# Designing a minibinder for MinC, one edit at a time

Target, the septum formation inhibitor MinC from an unclassified Lachnospiraceae bacterium (possibly one domain of it): MTEDVMIKSYSHGLLLVLNPKSPIEDVLTTICRKFAQGREFFGSADLVLSIEGRKLSDEETDAVVQAIELNSDVHISLISLNDKMWDTRAIGQKERFYFDKAAENAKIIPRSLHSAEKVVSDTGVLILGDVPEDATVEADGNLIVTGIIRGHVLAGATIGESAYILAGGIEDAEVTIYKTSEAFRIKKKKRLLSNENEMILVQLIDGQLSCKAYEQEIL

Starting binder, 90 residues: MSALEKLREFIERYGEDLTPEEAFEAFREIMPLIKELREEGYEINPPVSIAYVRAYYRYAPGLREDVDEEAMARIVRKLLELLAEQFGLR

Modelled complex:
């Protein structure tokens, strides 16, 4: 099954791939939820929005922008007139410069990875789902996984020891930051004993991986 | 007057007795209020934002002549209920 919405983020751009078979209200609901869940990852940014997968009326497009902006600190400064982010003829020369720089930024995967899937990015990575046992993620920057990591993950290949991994859970996974790896076994018992909204933060501190709960306040 | 005070007064005016005939006008008044709340630093939780976006889709410029006033009223009433819940106004 295809998700209602896939989100890909660049330095100054967002690409939303909308499922054409989903009711528009379900699409809007999913956008609200995903941007609220990823608020800390998106941060405060001025972004160019591009939409693929279905054609939207002006009213539908306005609703999508509202869903993004209400649930995040993102501001949509320009909406692409085409379905493709790389077709820049509808974007002015100044906006094109920002759009090209956006492609150097974090990669967003708005779904769980598939079995045996490999994700390699020269940026940070945000996964709105799980990383299953056979999957691999290699990010040059920080890695955020809203679900459970069971596969092999690497963060900080280029940004080094300052990288972090933030996850909803880590179960029998191999975790690497920069060049330090460790097999993690974090049981369901720990999640039952801690706040369900708690996330796990993995950092490299003094040459050792440190794993601690990260609390995220939901308003 | 703060955005929260305006919101409390707005909810008292419409919250129990919103009619289908009033739904579009009530939402028109809510839109700038939501903007004011955000400008004052308040975050809008997902249940509120979902209800707001569903109402906005039906309201947006170029109003559809076949819009169901009863459906709009239900959405706006739910939006008011969720706003009151988030900000402790009932």
């Amino acid at each position: 099954m295809t998700e209602d919405v896939m989100i890909k983020s660049y330095s100054h751009g967002l690409l939303l791939v909308l499922n054409p078979k989903s009711p528009i209200e379900d699409v809007l609901t999913t956008i609200c939820r995903k941007f609220a869940q990823g608020r800390e990852f998106f941060g405060s940014a001025d972004l160019v929005l591009s939409i693929e997968g279905r054609k939207l009326s002006d009213e539908e497009t306005d609703a999508v922008v509202q869903a993004i902006e209400l649930n995040s600190d993102v501001h949509i400064s320009l909406i692409s007139l085409n379905d493709k982010m790389w077709d820049t003829r509808a974007i002015g020369q100044k906006e094109r410069f920002y759009f090209d720089k956006a492609a150097e930024n974090a990669k967003i995967i708005p779904r769980s990875l598939h079995s045996a899937e490999k994700v390699v990015s020269d940026t940070g990575v945000l996964i709105l789902g799980d990383v299953p046992e056979d999957a691999t993620v290699e990010a040059d920057g920080n890695l955020i996984v809203t679900g459970i990591i069971r596969g092999h993950v690497l963060a900080g290949a280029t940004i080094g020891e300052s990288a972090y991994i933030l996850a909803g859970g880590i179960e029998d996974a191999e975790v690497t930051i920069y060049k330090t790896s460790e097999a993690f076994r974090i049981k369901k018992k720990k999640r039952l004993l801690s706040n369900e909204n708690e996330m796990i933060l993995v950092q490299l501190i003094d040459g050792q991986l440190s794993c601690k709960a990260y609390e995220q306040e939901i308003l | 007057m703060s955005a929260l005070e305006k919101l409390r007064e707005f909810i008292e005016r419409y919250g129990e007795d919103l009619t289908p005939e009033e739904a579009f006008e009530a939402f028109r008044e809510i839109m700038p209020l939501i903007k004011e709340l955000r400008e004052e630093g308040y975050e809008i939780n997902p249940p509120v934002s979902i209800a707001y976006v569903r109402a906005y889709y039906r309201y947006a410029p170029g109003l559809r002549e076949d819009v169901d006033e009863e459906a709009m009223a239900r959405i706006v009433r739910k939006l008011l209920e969720l706003l009151a819940e988030q900000f402790g106004l009932r």

The site lay mostly on two helical stretches of the target, I24 to R39 and E59 to N71. Hydrophobic residues such as L28, C32, A67 and L70 sat among charged ones, including E25, R39 and E59. The binder met this surface mainly with helix 3, along with helix 2 and nearby loops.

Nothing here was measured in a lab: both the structures and the changes in binding were computed. Each mutant carried one edit and was compared with the parent, meaning the best design up to that point.

## Helix 3 against target C32

The binder bearing I to K at position 50 was predicted to engage the target far less tightly than the parent. I50 had rested against target T29 and C32, whereas the mutant could not be placed with confidence. Lysine brings a charge that is costly to shield from water, which probably suited this patch poorly.

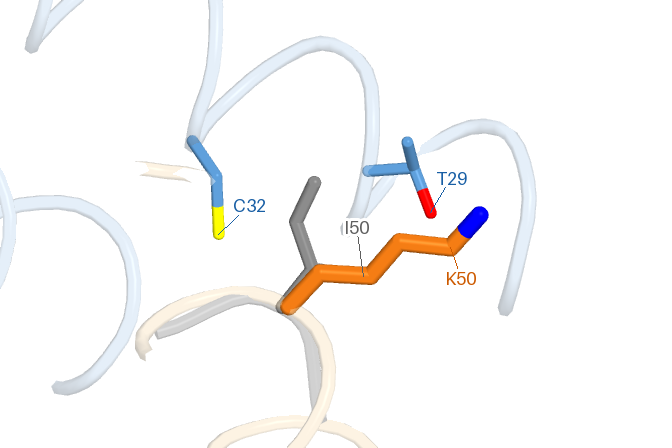
Close-up of I to K at position 50 with target T29 and C32, showing the old side chain in gray, the new one in orange and target residues in blue. Dashes in these pictures mark polar contacts in a single prediction; the description keeps to bonds found in a majority of the models.

The variant with V to T at position 53 was modelled as associating less readily than the parent. V53 had packed against target L28, C32 and A67, and the mutant had no reliable bound arrangement. Threonine has nearly the shape of valine but trades a methyl for a hydroxyl, so the likely problem was a polar group in greasy surroundings.

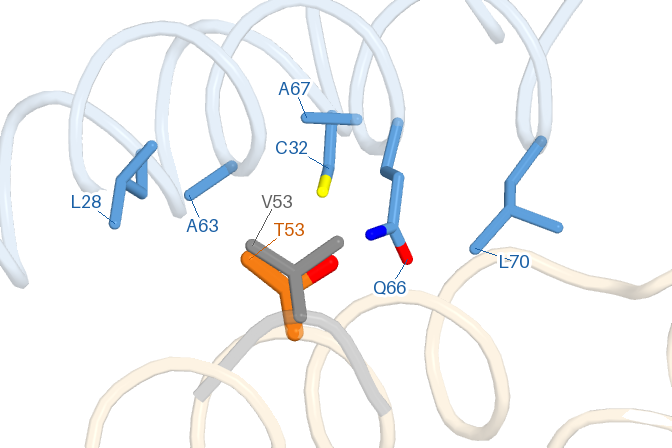
Close-up of V to T at position 53 with target L28, C32, A63, Q66, A67 and L70.

## The charged edges

With R to K at position 38, binding was expected to be better. In helix 2, both side chains hydrogen-bonded to the backbone of target E69 and S72, leaned on L70 and sat near the like charge of R39. Lysine's compact amino group may have fitted those backbone carbonyls more easily, but the unchanged contacts did not explain the gain. This mutant became the parent.

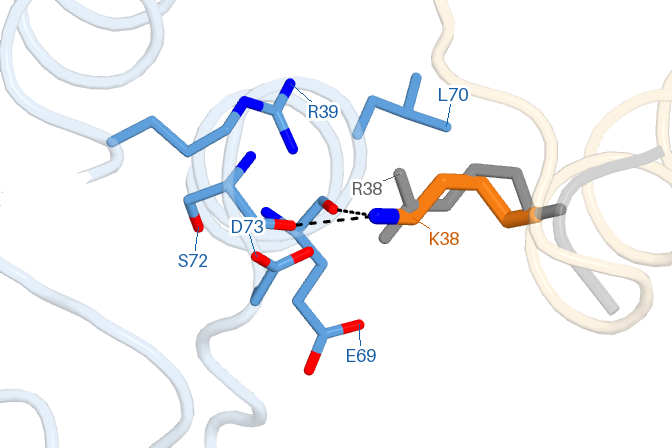
Close-up of R to K at position 38 with target R39, E69, L70, S72 and D73.

Changing R to L at position 58 reduced the predicted affinity. R58, in helix 3, had formed a salt bridge with target E25, while leucine made no lasting contact. Leucine has neither the charge nor the reach of arginine, so the lost ion pair was the simplest explanation.

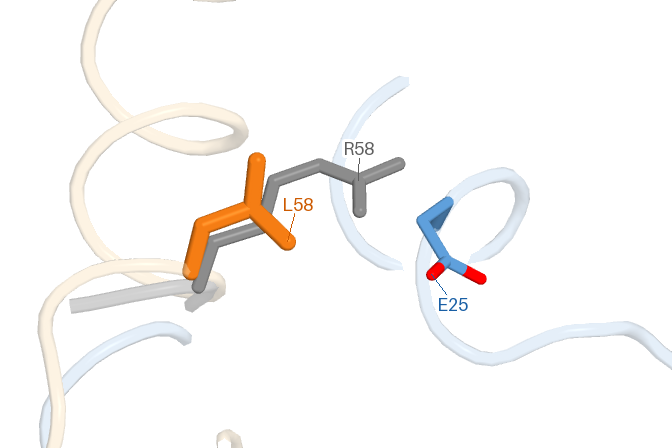
Close-up of R to L at position 58 with target E25.

## Near target E59 to Q66

The binder bearing P to G at position 61 was predicted to hold the target about as tightly as the parent. Both residues, in helix 4, only grazed target E59, although binder V53 picked up a contact with Q66 in the mutant. Proline's rigidity seemed to matter little at this margin, and the edit was not kept.

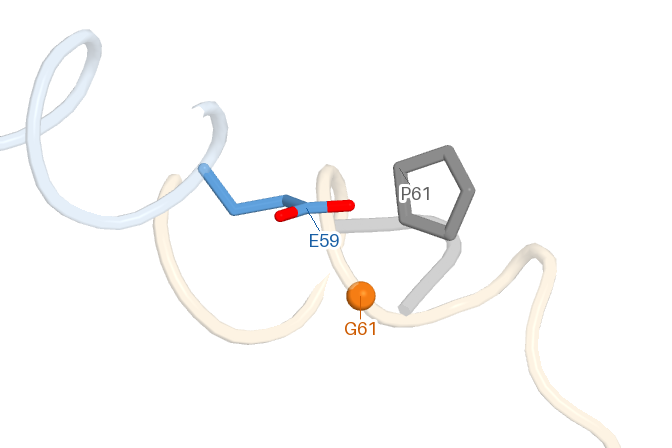
Close-up of P to G at position 61 with target E59.

The variant with Y to T at position 56 associated less readily in the prediction. The helix 3 tyrosine had lain against target D62 and A63, whereas threonine just brushed Q66. Elsewhere, binder V53 gained contacts with A63 and Q66, and R54 with E25. These apparently could not replace the broad face of an aromatic ring.

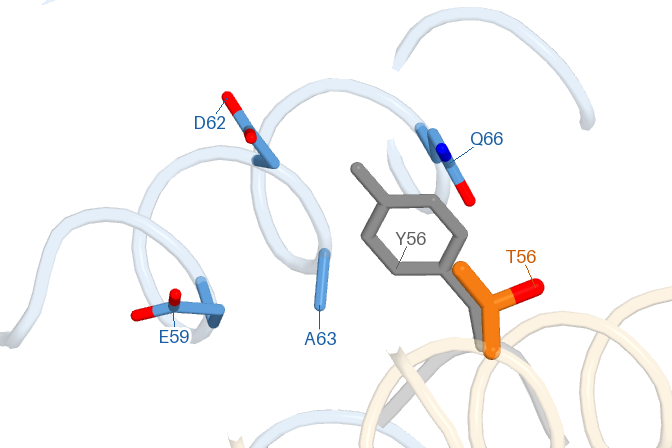
Close-up of Y to T at position 56 with target E59, D62, A63 and Q66.

## Helix 3 and the loop before it

With I to P at position 50, binding was expected to be much poorer. In this parent, I50 touched target T29, C32 and R33, but the mutant's placement was uncertain. Proline offers less side chain to pack and lacks a backbone NH, so it may have both given up contact and disturbed helix 3.

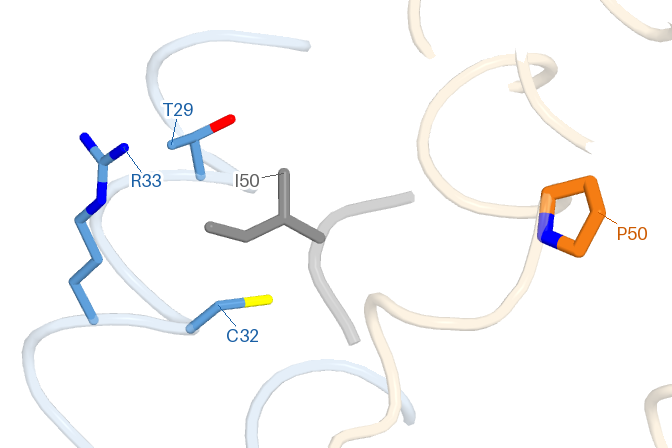
Close-up of I to P at position 50, with the variant laid onto the parent's pose beside target T29, C32 and R33.

Changing I to A at position 44 lowered the computed affinity. This loop isoleucine had only skimmed target R39, L70 and N71, yet the alanine mutant gave no dependable complex. Such light contacts hardly explained the loss. Perhaps the larger side chain also held the loop in shape.

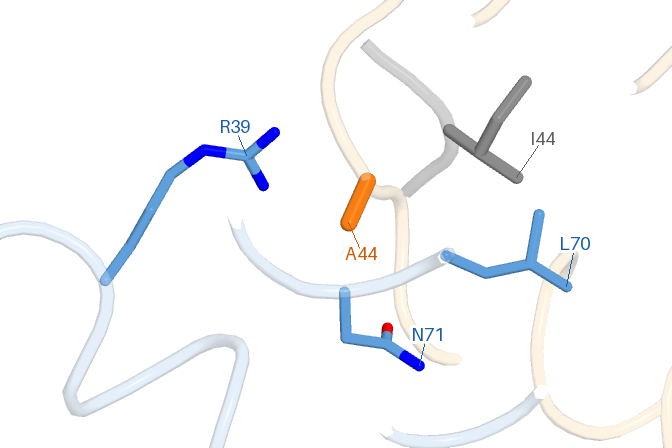
Close-up of I to A at position 44 with target R39, L70 and N71.

The binder bearing Y to R at position 52 was predicted to grip the target far less tightly than the parent. Y52, in helix 3, had covered target L70, and with arginine the binding mode was unresolved. A flexible, charged chain was probably a poor substitute for a flat ring over a leucine.

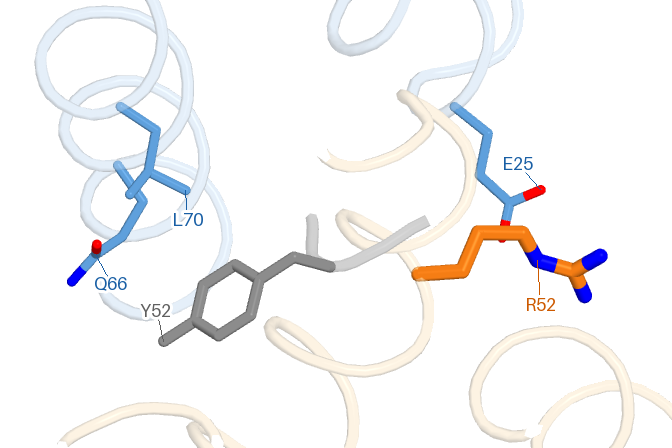
Close-up of Y to R at position 52, with the variant laid onto the parent's pose beside target E25, Q66 and L70.

The variant with V to R at position 53 was modelled as associating much less readily. Valine had nestled against target L28 and A67 in the parent, while the mutant found no convincing fit. Arginine added bulk and charge where even threonine had been unfavorable, suggesting a snug, nonpolar space.

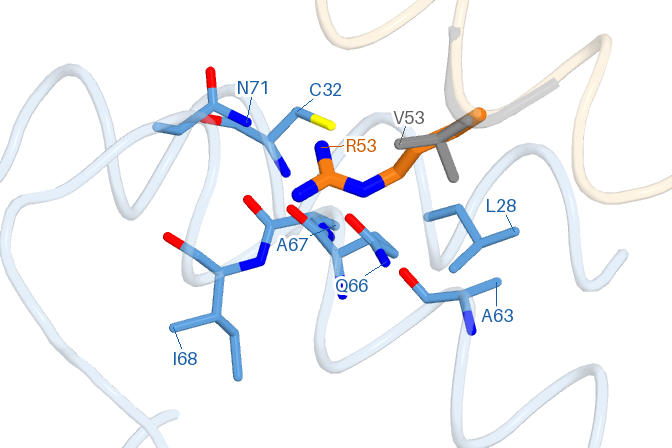
Close-up of V to R at position 53, with the variant laid onto the parent's pose beside target L28, C32, A63, Q66, A67, I68 and N71.

With Y to N at position 52, predicted binding was much poorer. The ring that had rested on target L70 was gone, and the complex could not be modelled confidently. Asparagine is small and neutral, so arginine's size and charge could not be the whole story here. Losing the aromatic surface fitted both results.

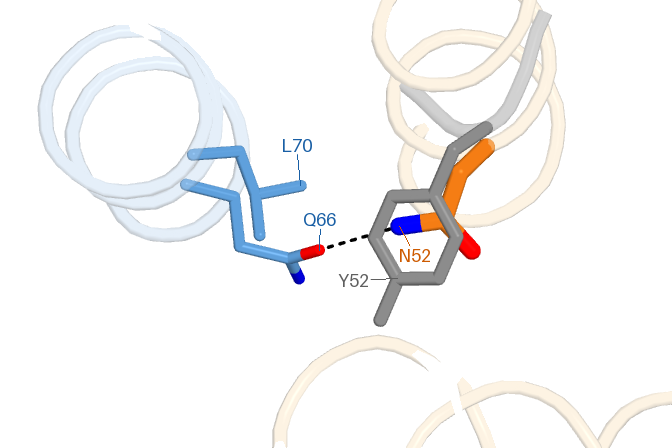
Close-up of Y to N at position 52 with target Q66 and L70.

## The loop beside target R39

Changing E to R at position 43 enhanced the predicted affinity. E43 had packed against target R39 and formed a salt bridge with it. Arginine kept the packing but put two positive charges close together, while neighboring binder I44 settled onto target L70.

Simple charge pairing would have suggested the opposite result. An exposed salt bridge can be worth little because water competes for both partners, and better loop packing may have outweighed its loss. This mutant became the parent, now carrying K38 and R43.

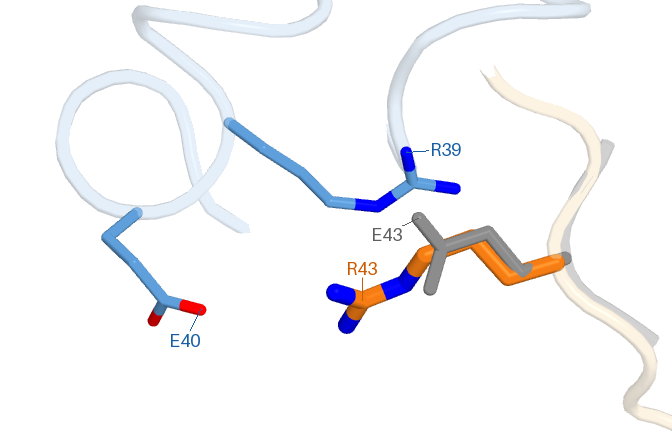
Close-up of E to R at position 43 with target R39 and E40.

The binder bearing I to L at position 44 was predicted to engage the target less tightly than the new parent. I44 had packed against target L70, whereas leucine made only glancing contact with L70 and N71. Binder K38 also lost its contact with L70, and P46 its contact with A36. Taken with the alanine result, this suggested that the loop relied on isoleucine's particular shape as well as its bulk.

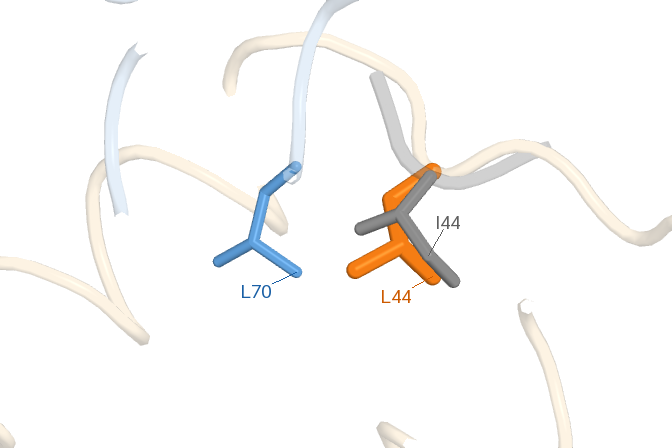
Close-up of I to L at position 44 with target L70.

## Helix 4 beside target E59

The variant with L to Y at position 63 was modelled as associating about as readily as the parent. L63 had touched target E59, and tyrosine made no persistent contact. As with position 61, this edge seemed to contribute little. The parent stayed as it was.

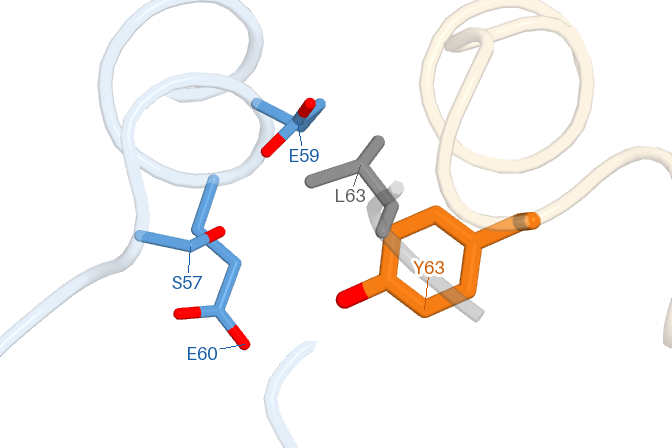
Close-up of L to Y at position 63, with the old binder laid onto the new pose beside target S57, E59 and E60.

## Positions 48 and 50 in helix 3

With I to L at position 50, binding was expected to be much poorer. Isoleucine had fitted against target T29, C32 and R33, but no trustworthy arrangement emerged for leucine. The two have the same size and similar hydrophobicity, differing in where they branch. Since lysine and proline had also fared badly, an exact fit of shape was the likeliest common requirement.

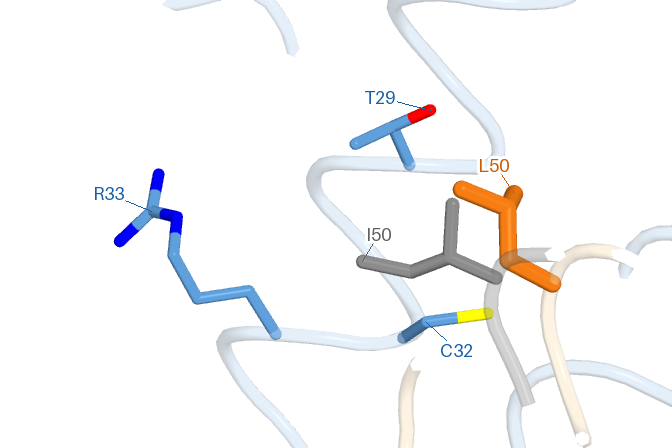
Close-up of I to L at position 50 with target T29, C32 and R33.

Changing V to A at position 48 greatly enhanced the predicted affinity. Neither residue made sustained contact with the target, and binder K38 actually lost its packing on L70, so the contacts did not account for the gain. Alanine favors helices more than valine does and may have steadied helix 3 or eased packing within the binder. The edit was kept.

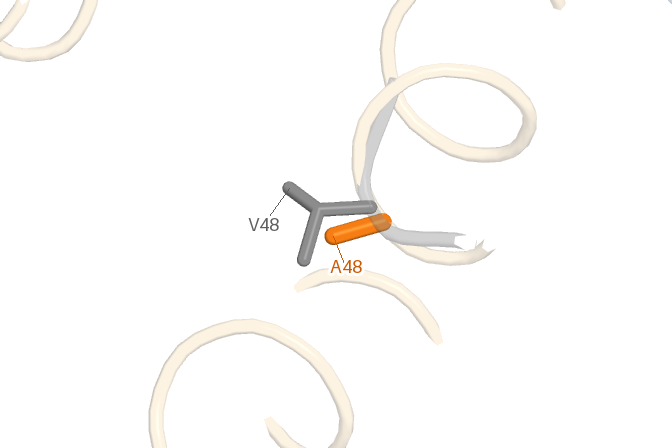
Close-up of V to A at position 48, with no target residue near enough to be drawn.

## The whole interface

The best design combined R to K at position 38, E to R at position 43 and V to A at position 48. It was predicted to bind far better than the starting binder, with a confidently modelled interface.

Its sequence: MSALEKLREFIERYGEDLTPEEAFEAFREIMPLIKELKEEGYRINPPASIAYVRAYYRYAPGLREDVDEEAMARIVRKLLELLAEQFGLR

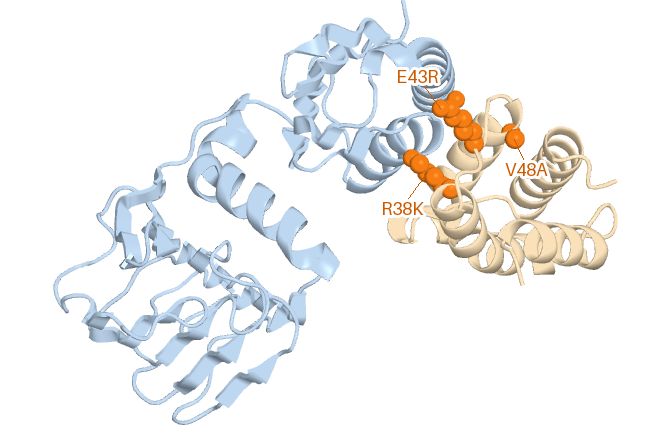
The final complex, with the target in pale blue, the binder in pale orange and the side chains that differ from the start as orange spheres.

The predictions favored a closely fitted, hydrophobic face on binder helix 3: isoleucine at 50 against target T29, C32 and R33, and small, nonpolar valine at 53 against L28, C32 and A67. They favored tyrosine rings at 52, over target L70, and at 56, along D62, A63 and Q66. Binder Y57 and S49 also made contacts but were never varied.

Around that face, the predictions preferred isoleucine at 44 on target L70, arginine at 58 paired with E25, and lysine at 38 bonding to the backbone of E69 and S72. They also preferred arginine at 43, despite nearby target R39, and alanine at 48, away from direct contact. Positions 61 and 63 tolerated the edits tried.

What they disfavored was polar or charged side chains in the central patch, proline at 50, loss of either tested ring, and loss of the E25 salt bridge. Even swapping isoleucine for leucine, at 44 or 50, weakened the predicted binding.